The target is a NUDIX domain-containing protein from Streptomyces: MNTVAVGASAGALVTDEQGRVLLVKPTYKAGWNFPGGRIDVGENPSAACARELREELGLELAVGELMVHAWVLLPDGRAHVYYVFDAGVLAAVRCEAIVLPVDELSEHRFMKPDDIGPDVLPAPACGLWQATLKARTTRRPCYIEEIDLRGER

The starting binder is a nanobody: EVQLVESGGGTVQPGGSLRLSCEVSGTIGIFQANGWDRQAPGKQRELVATIKANGKTAYADSVKGRFAISRDKDKNTVYLEMNNLKPEDTAVYYCDVTWYNPEKSRNEISWGQGTQVTVSS

Modelled complex:
Amino acid sequence: MNTVAVGASAGALVTDEQGRVLLVKPTYKAGWNFPGGRIDVGENPSAACARELREELGLELAVGELMVHAWVLLPDGRAHVYYVFDAGVLAAVRCEAIVLPVDELSEHRFMKPDDIGPDVLPAPACGLWQATLKARTTRRPCYIEEIDLRGER
Amino acid sequence: EVQLVESGGGTVQPGGSLRLSCEVSGTIGIFQANGWDRQAPGKQRELVATIKANGKTAYADSVKGRFAISRDKDKNTVYLEMNNLKPEDTAVYYCDVTWYNPEKSRNEISWGQGTQVTVSS
């Protein structure tokens, strides 16, 4: 009997003082995403989140509370665990300080929450975003037992 | 491998001026930005000024119009001109450099050890 092997990633909710959400655009695929990435060997999820913010944004940010923990079945059937952490509100000078790794991310944008739909955040990121909104409202982390992408794309 | 050395801190009276310097040495990839943060006792660290490779600058509201960041790329040195200093500017000031590492395809940040600025009445 086989034991499940899972990948894991940690992303961040970063907002500006107007409540807009920071999204990044990868060079290698369509759509936007939370800043973040895969968790390396020897890291816990919050440490990975902080490292990704340094690498992707050039920012040293404190990573706060967990907002979302999700189990995702990828189109190929493999399981992947996603974490979303609250990384706080950026002062305007910090927003202006963002620098992107040119061959990994092409763009960043602060978007109003109401403008963030599936055309902006493809699956599974759109589901993670909905759970993030719920976690903000309830002030409790949101556990998503399954996002099933099998058979998509 | 990247080292930053701040200098120019000290004690001044309110209304005074100081010029901080930060020399960046060692092997860096592609320069992206320099910045100055500060941390007062019991306060969170805050970014006060930044300058990007394209020359664009930005400032925290608390220092805008009083502080000026500049860079001498020939000396790989970043400066912070601090004018009309106030007691609330008392803090340890840290310089940083953000640079792109093309071998690892990522940005990296290096920090100095800080220099004390004290504005005393």

The site spans target residues Arg54 to Glu60 and Val93 to Glu104, both part helix and part loop, mixing charged side chains with nonpolar ones. Numbering runs sequentially along each chain, without an antibody scheme. All structures and binding effects here are computed, not measured. Each design is built from and compared with the reference, the leading design at that point, initially the starting nanobody.

What does p.Ala33Arg do in the binder's CDR1?

Predicted affinity rises. Alanine makes no lasting target contact, whereas arginine rests against target Ala97 and hydrogen-bonds to the backbone of Gly58 and Ala97. Its reach probably lets it bridge the two stretches of the site. This design becomes the reference.

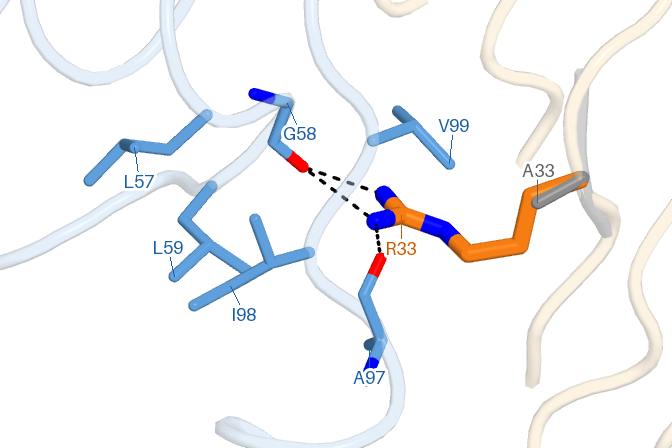
The p.Ala33Arg change near target Gly58 and Ala97, with the old side chain gray, the new one orange and target residues blue. Dashes in these pictures mark polar contacts in a single prediction; the text goes by what most predictions agree on, which may be fewer bonds.

How does p.Ala58Val fare in CDR2?

Predicted binding is sharply reduced. Alanine lies against target Glu96; valine also meets Val93, and binder Arg33 and Asp37 gain contacts. Those gains do not explain the loss, though a branched side chain may crowd this helix. Alanine stays.

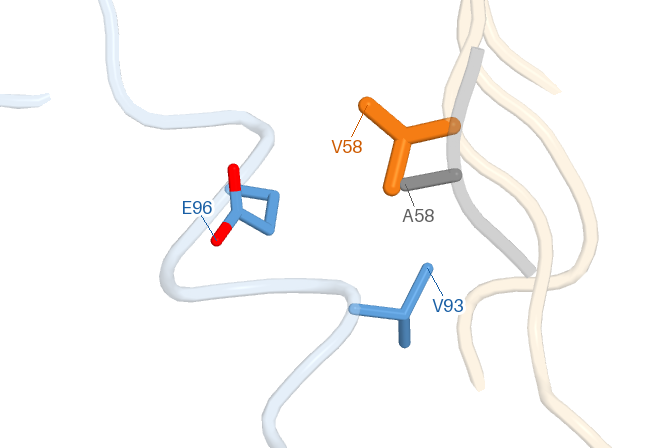
The p.Ala58Val change beside target Val93 and Glu96.

What about p.Tyr59Trp, next door?

Predicted binding is essentially unchanged. Either ring only grazes target Val93, suggesting a position at the margin of the interface. The reference keeps tyrosine.

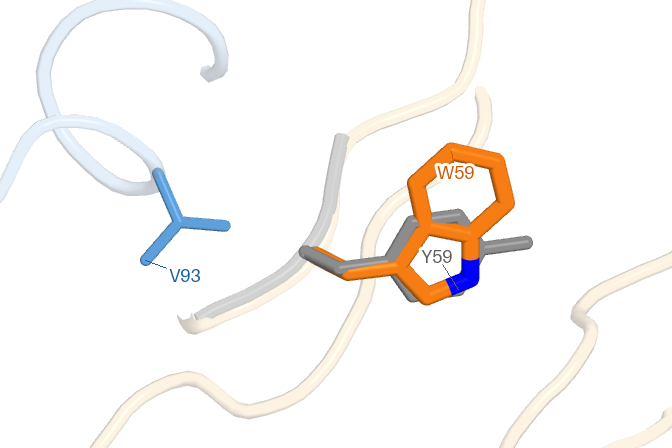
The p.Tyr59Trp change with target Val93.

What follows from p.Ile109Tyr in CDR3?

Predicted affinity falls steeply. Isoleucine nestles against target Arg54, Gly58 and Leu59. Tyrosine keeps Arg54 but trades the others for Glu60, and binder Asn107 loses its hydrogen bond to the backbone of target Glu55. The ring may be too bulky for this spot, and it is not kept.

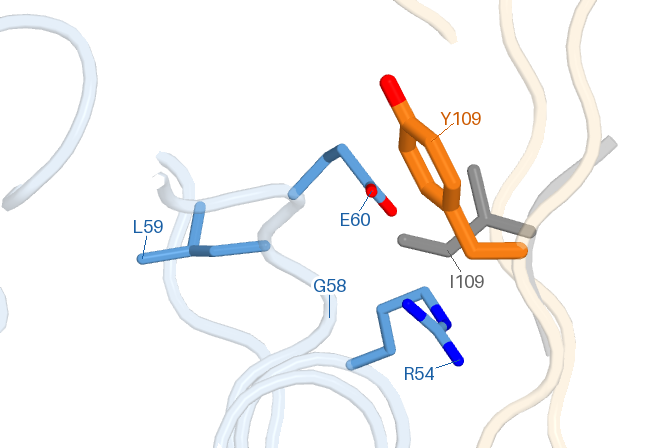
The p.Ile109Tyr change among target Arg54, Gly58, Leu59 and Glu60.

What happens when p.Tyr59Met and p.Ile109Asp come together?

The design is predicted to bind far worse and is dropped. Methionine skims target Val93 as tyrosine does. Aspartate gives up isoleucine's packing and puts negative charge near target Glu60, while binder Lys56 loses its salt bridge to target Glu96. Despite added contacts from binder Gln32 and Arg33, repulsion and lost packing could explain the result, but the changes are not separated here.

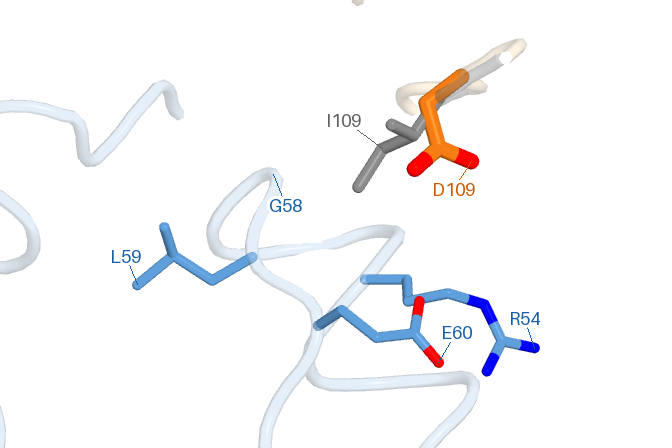
The p.Ile109Asp change with target Arg54, Gly58, Leu59 and Glu60.

How does the interface respond to p.Ala58Phe?

Predicted affinity drops heavily. Phenylalanine contacts target Glu96 as alanine does, and binder Gln32 gains a hydrogen bond to the backbone of target Leu100, but the salt bridge from binder Lys56 to Glu96 disappears. As with valine, limited room is a plausible cause. Alanine remains.

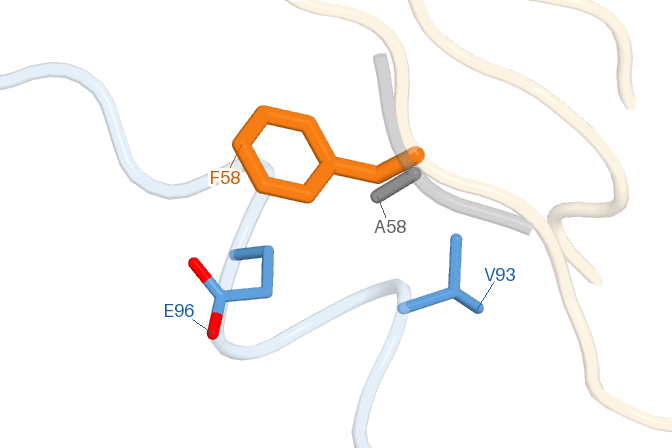
The p.Ala58Phe change next to target Val93 and Glu96.

What comes of p.Ile109Leu?

Predicted affinity holds about level. Leucine only brushes target Gly58, Leu59 and Glu60, in place of isoleucine's closer fit against Arg54, Gly58 and Leu59. A nonpolar side chain of this size seems sufficient even so. The reference retains isoleucine.

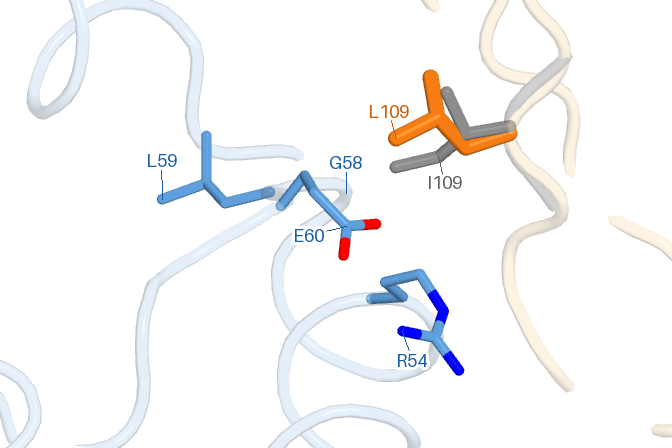
The p.Ile109Leu change alongside target Arg54, Gly58, Leu59 and Glu60.

What is the effect of p.Tyr59Leu with p.Tyr100Thr?

There is little difference in predicted binding. Leucine keeps the faint touch on target Val93. In CDR3, threonine loses tyrosine's packing against target Pro101, Val102 and Asp103 and its hydrogen bond to Asp103. Those contacts may be worth less than they appear. Neither change is adopted.

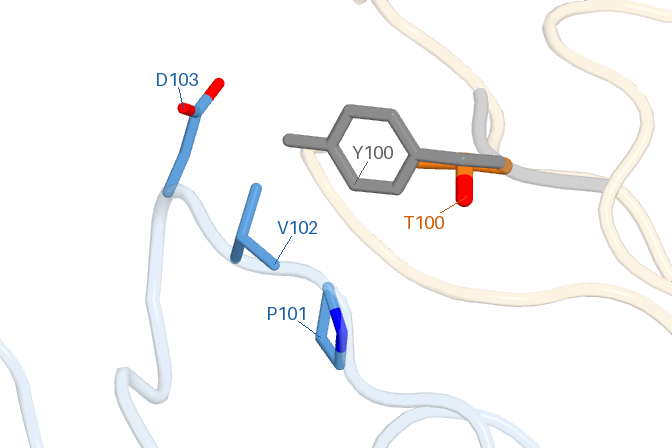
The p.Tyr100Thr change near target Pro101, Val102 and Asp103.

How do p.Ala58Gly and p.Tyr100His fare as a pair?

Predicted binding is reduced, so both are discarded. Glycine, lacking alanine's methyl, hardly reaches target Val93 and Glu96, and binder Lys56 loses its salt bridge. Histidine keeps target Pro101 and the hydrogen bond to Asp103, which binder Ser105 now also bonds to, but packs less widely than tyrosine. Either change could be responsible.

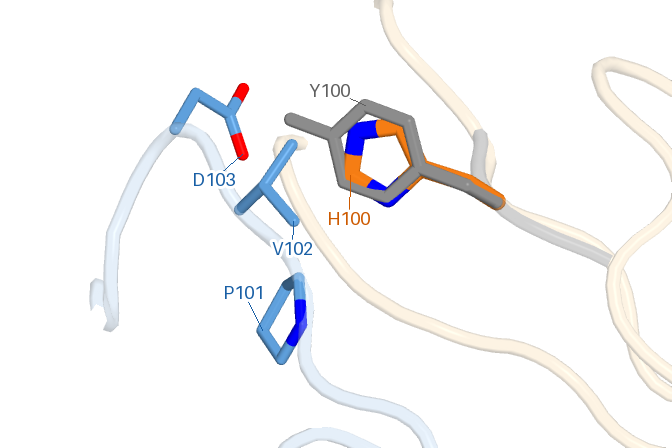
The p.Tyr100His change beside target Pro101, Val102 and Asp103.

What do p.Thr98Val and p.Arg106His do in CDR3?

Together they are predicted to bind better, giving a new reference. Valine meets target Val99 as threonine does, with a methyl replacing the hydroxyl, which may suit that nonpolar neighbor. Histidine stays against target Glu55 but lacks arginine's salt bridge. The contacts show no clear gain, and neither change can be credited alone.

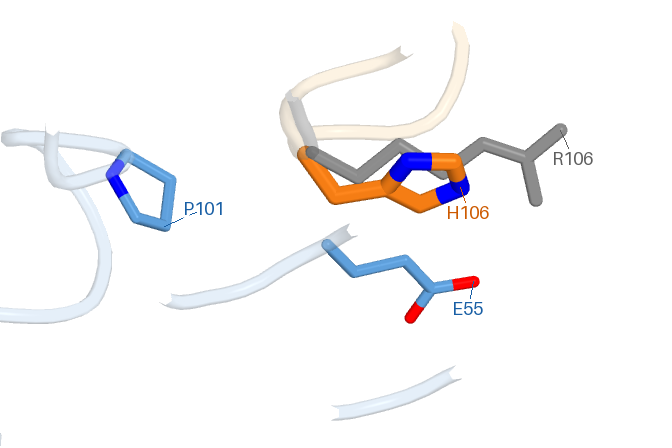
The p.Arg106His change with target Glu55 and Pro101.

Where do p.Arg33Leu and p.Asn107Tyr lead?

Predicted affinity falls drastically, and the nanobody cannot be reliably placed on the target. Leucine cannot supply arginine's hydrogen bonds to target Gly58 and Ala97. Tyrosine replaces a CDR3 asparagine that touches target Glu55 and hydrogen-bonds to the backbone of Glu55 and Val99. Either might upset the fit, and the reference stands.

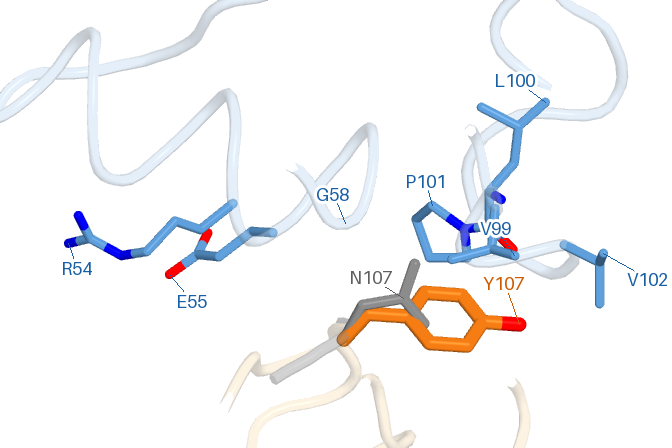
The p.Asn107Tyr change, overlaid on the reference pose, near target Glu55, Val99 and Pro101.

And p.Thr50Asp combined with p.Asn107Gly?

This design is predicted to bind much worse, with no dependable bound arrangement, and is set aside. In CDR2, aspartate brings a charge where threonine lies against nonpolar target Ala97. Glycine removes the side chain contacting target Glu55 and Val99 and may loosen CDR3. Their separate effects are unknown.

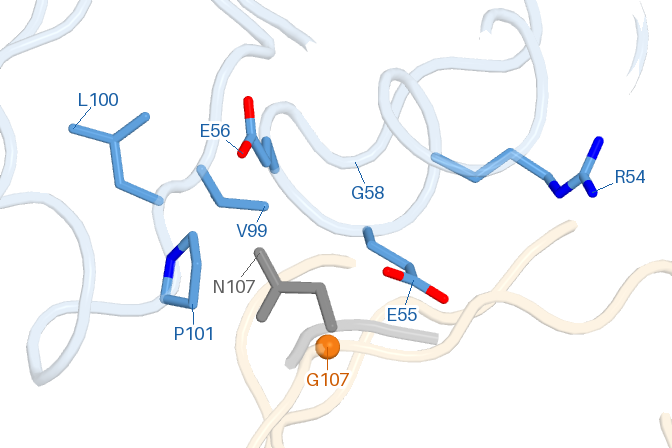
The p.Asn107Gly change, overlaid on the reference pose, near target Glu55, Val99 and Pro101.

What does p.Tyr59Met do by itself?

Predicted binding stays much the same, with methionine, like tyrosine, just skirting target Val93. Although the reference has since changed, this points to p.Ile109Asp as the likely cause of the earlier pair's loss. Tyrosine stays.

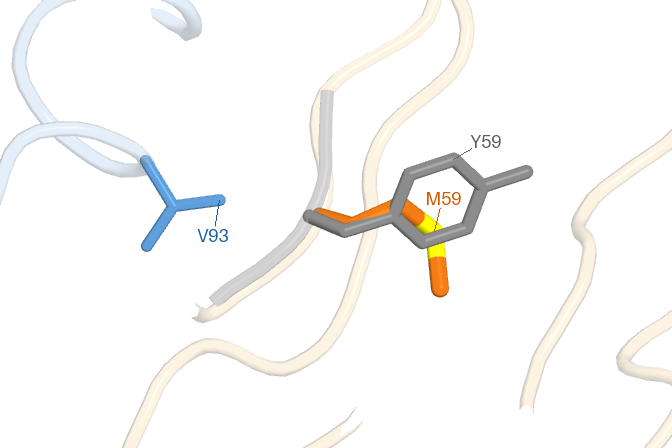
The p.Tyr59Met change near target Val93.

How does p.Asn107Leu turn out?

Predicted binding is improved. Leucine gives up asparagine's hydrogen bond to target Val99, but keeps the main-chain bond to Glu55 and fits against Glu55, Leu57, Val99, Leu100 and Pro101. This largely nonpolar patch probably prefers a hydrocarbon to an amide. Elsewhere, binder Asp37 gains a salt bridge to target Arg94, while binder Val98 loses contact with target Val99. This design is now the reference.

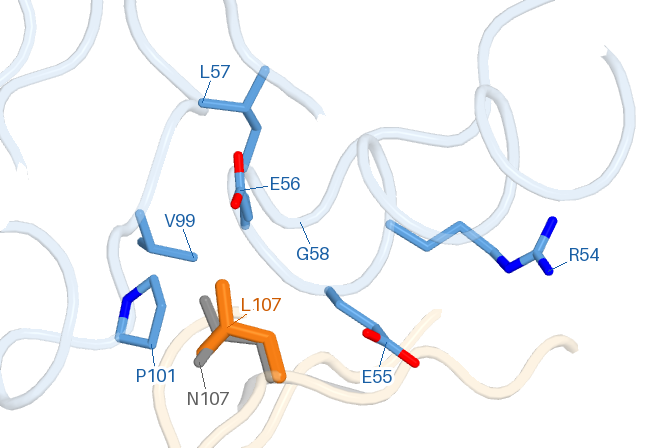
The p.Asn107Leu change among target Glu55, Leu57, Val99 and Pro101.

What results from p.Gln32Tyr with p.Leu107Met?

Predicted affinity falls. In CDR1, tyrosine contacts target Val99 as glutamine does. Methionine gains target Glu56 but loses Leu100 and the main-chain bond to Glu55. Binder Tyr100 and Ser105 also lose contacts with target Pro101, Asp103 and Glu104. CDR3 may sit less well, though neither change is isolated, and neither is kept.

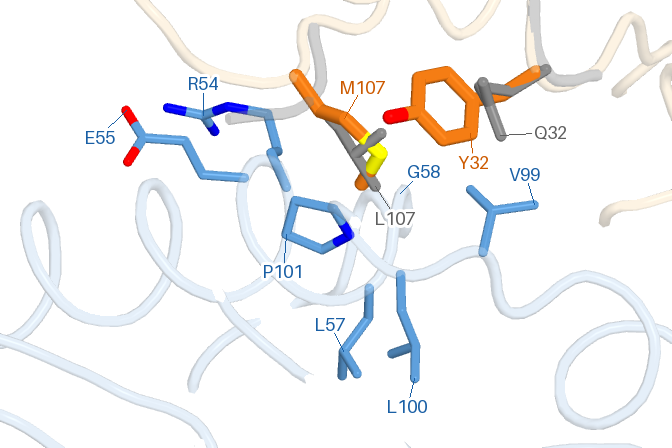
The p.Leu107Met and p.Gln32Tyr changes with target Glu55, Leu57, Val99, Leu100 and Pro101.

What happens with p.Ala58Lys?

Predicted binding is greatly reduced, and no trustworthy pose emerges. Lysine could in principle pair with target Glu96, which alanine touches, but the results with valine and phenylalanine suggest there is too little space. Alanine is retained.

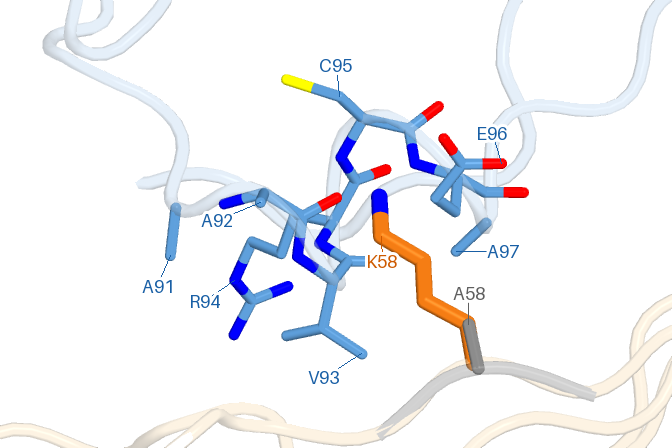
The p.Ala58Lys change, overlaid on the reference pose, near target Val93, Arg94, Glu96 and Ala97.

The best design overall carries p.Ala33Arg, p.Thr98Val, p.Arg106His and p.Asn107Leu. It is predicted to bind far better than the start, with a confidently modelled interface: EVQLVESGGGTVQPGGSLRLSCEVSGTIGIFQRNGWDRQAPGKQRELVATIKANGKTAYADSVKGRFAISRDKDKNTVYLEMNNLKPEDTAVYYCDVVWYNPEKSHLEISWGQGTQVTVSS

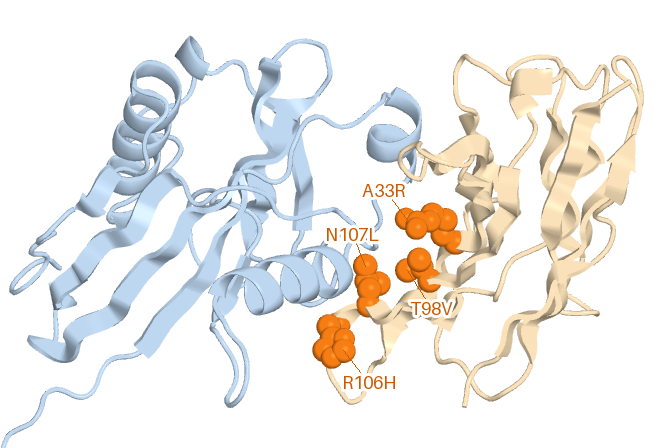
The whole final complex, with the target pale blue, the binder pale orange and side chains that differ from the start as orange spheres.

What does this target want from a binder?

The predictions favor arginine at binder position 33, bonding to the target backbone at Gly58 and Ala97, and leucine at 107, covering the patch around target Leu57, Val99 and Pro101 while its main chain holds Glu55. They favor isoleucine or leucine at 109, alanine at 58, and Val98 and His106 as a pair.

Other modelled supports, never changed directly, are binder Asp37 and Lys56, which form salt bridges with target Arg94 and Glu96, and binder Lys52, which bonds to the target backbone. Binder Leu47 and Trp111 add framework packing. Position 59 tolerates varied nonpolar side chains without predicted gain, and Tyr100 appears replaceable by threonine.

The predictions argue against side chains larger than alanine at binder position 58, and against a bulky ring or, probably, a negative charge at 109. Extra contacts alone do not ensure better predicted binding; size and chemistry need to suit the spot.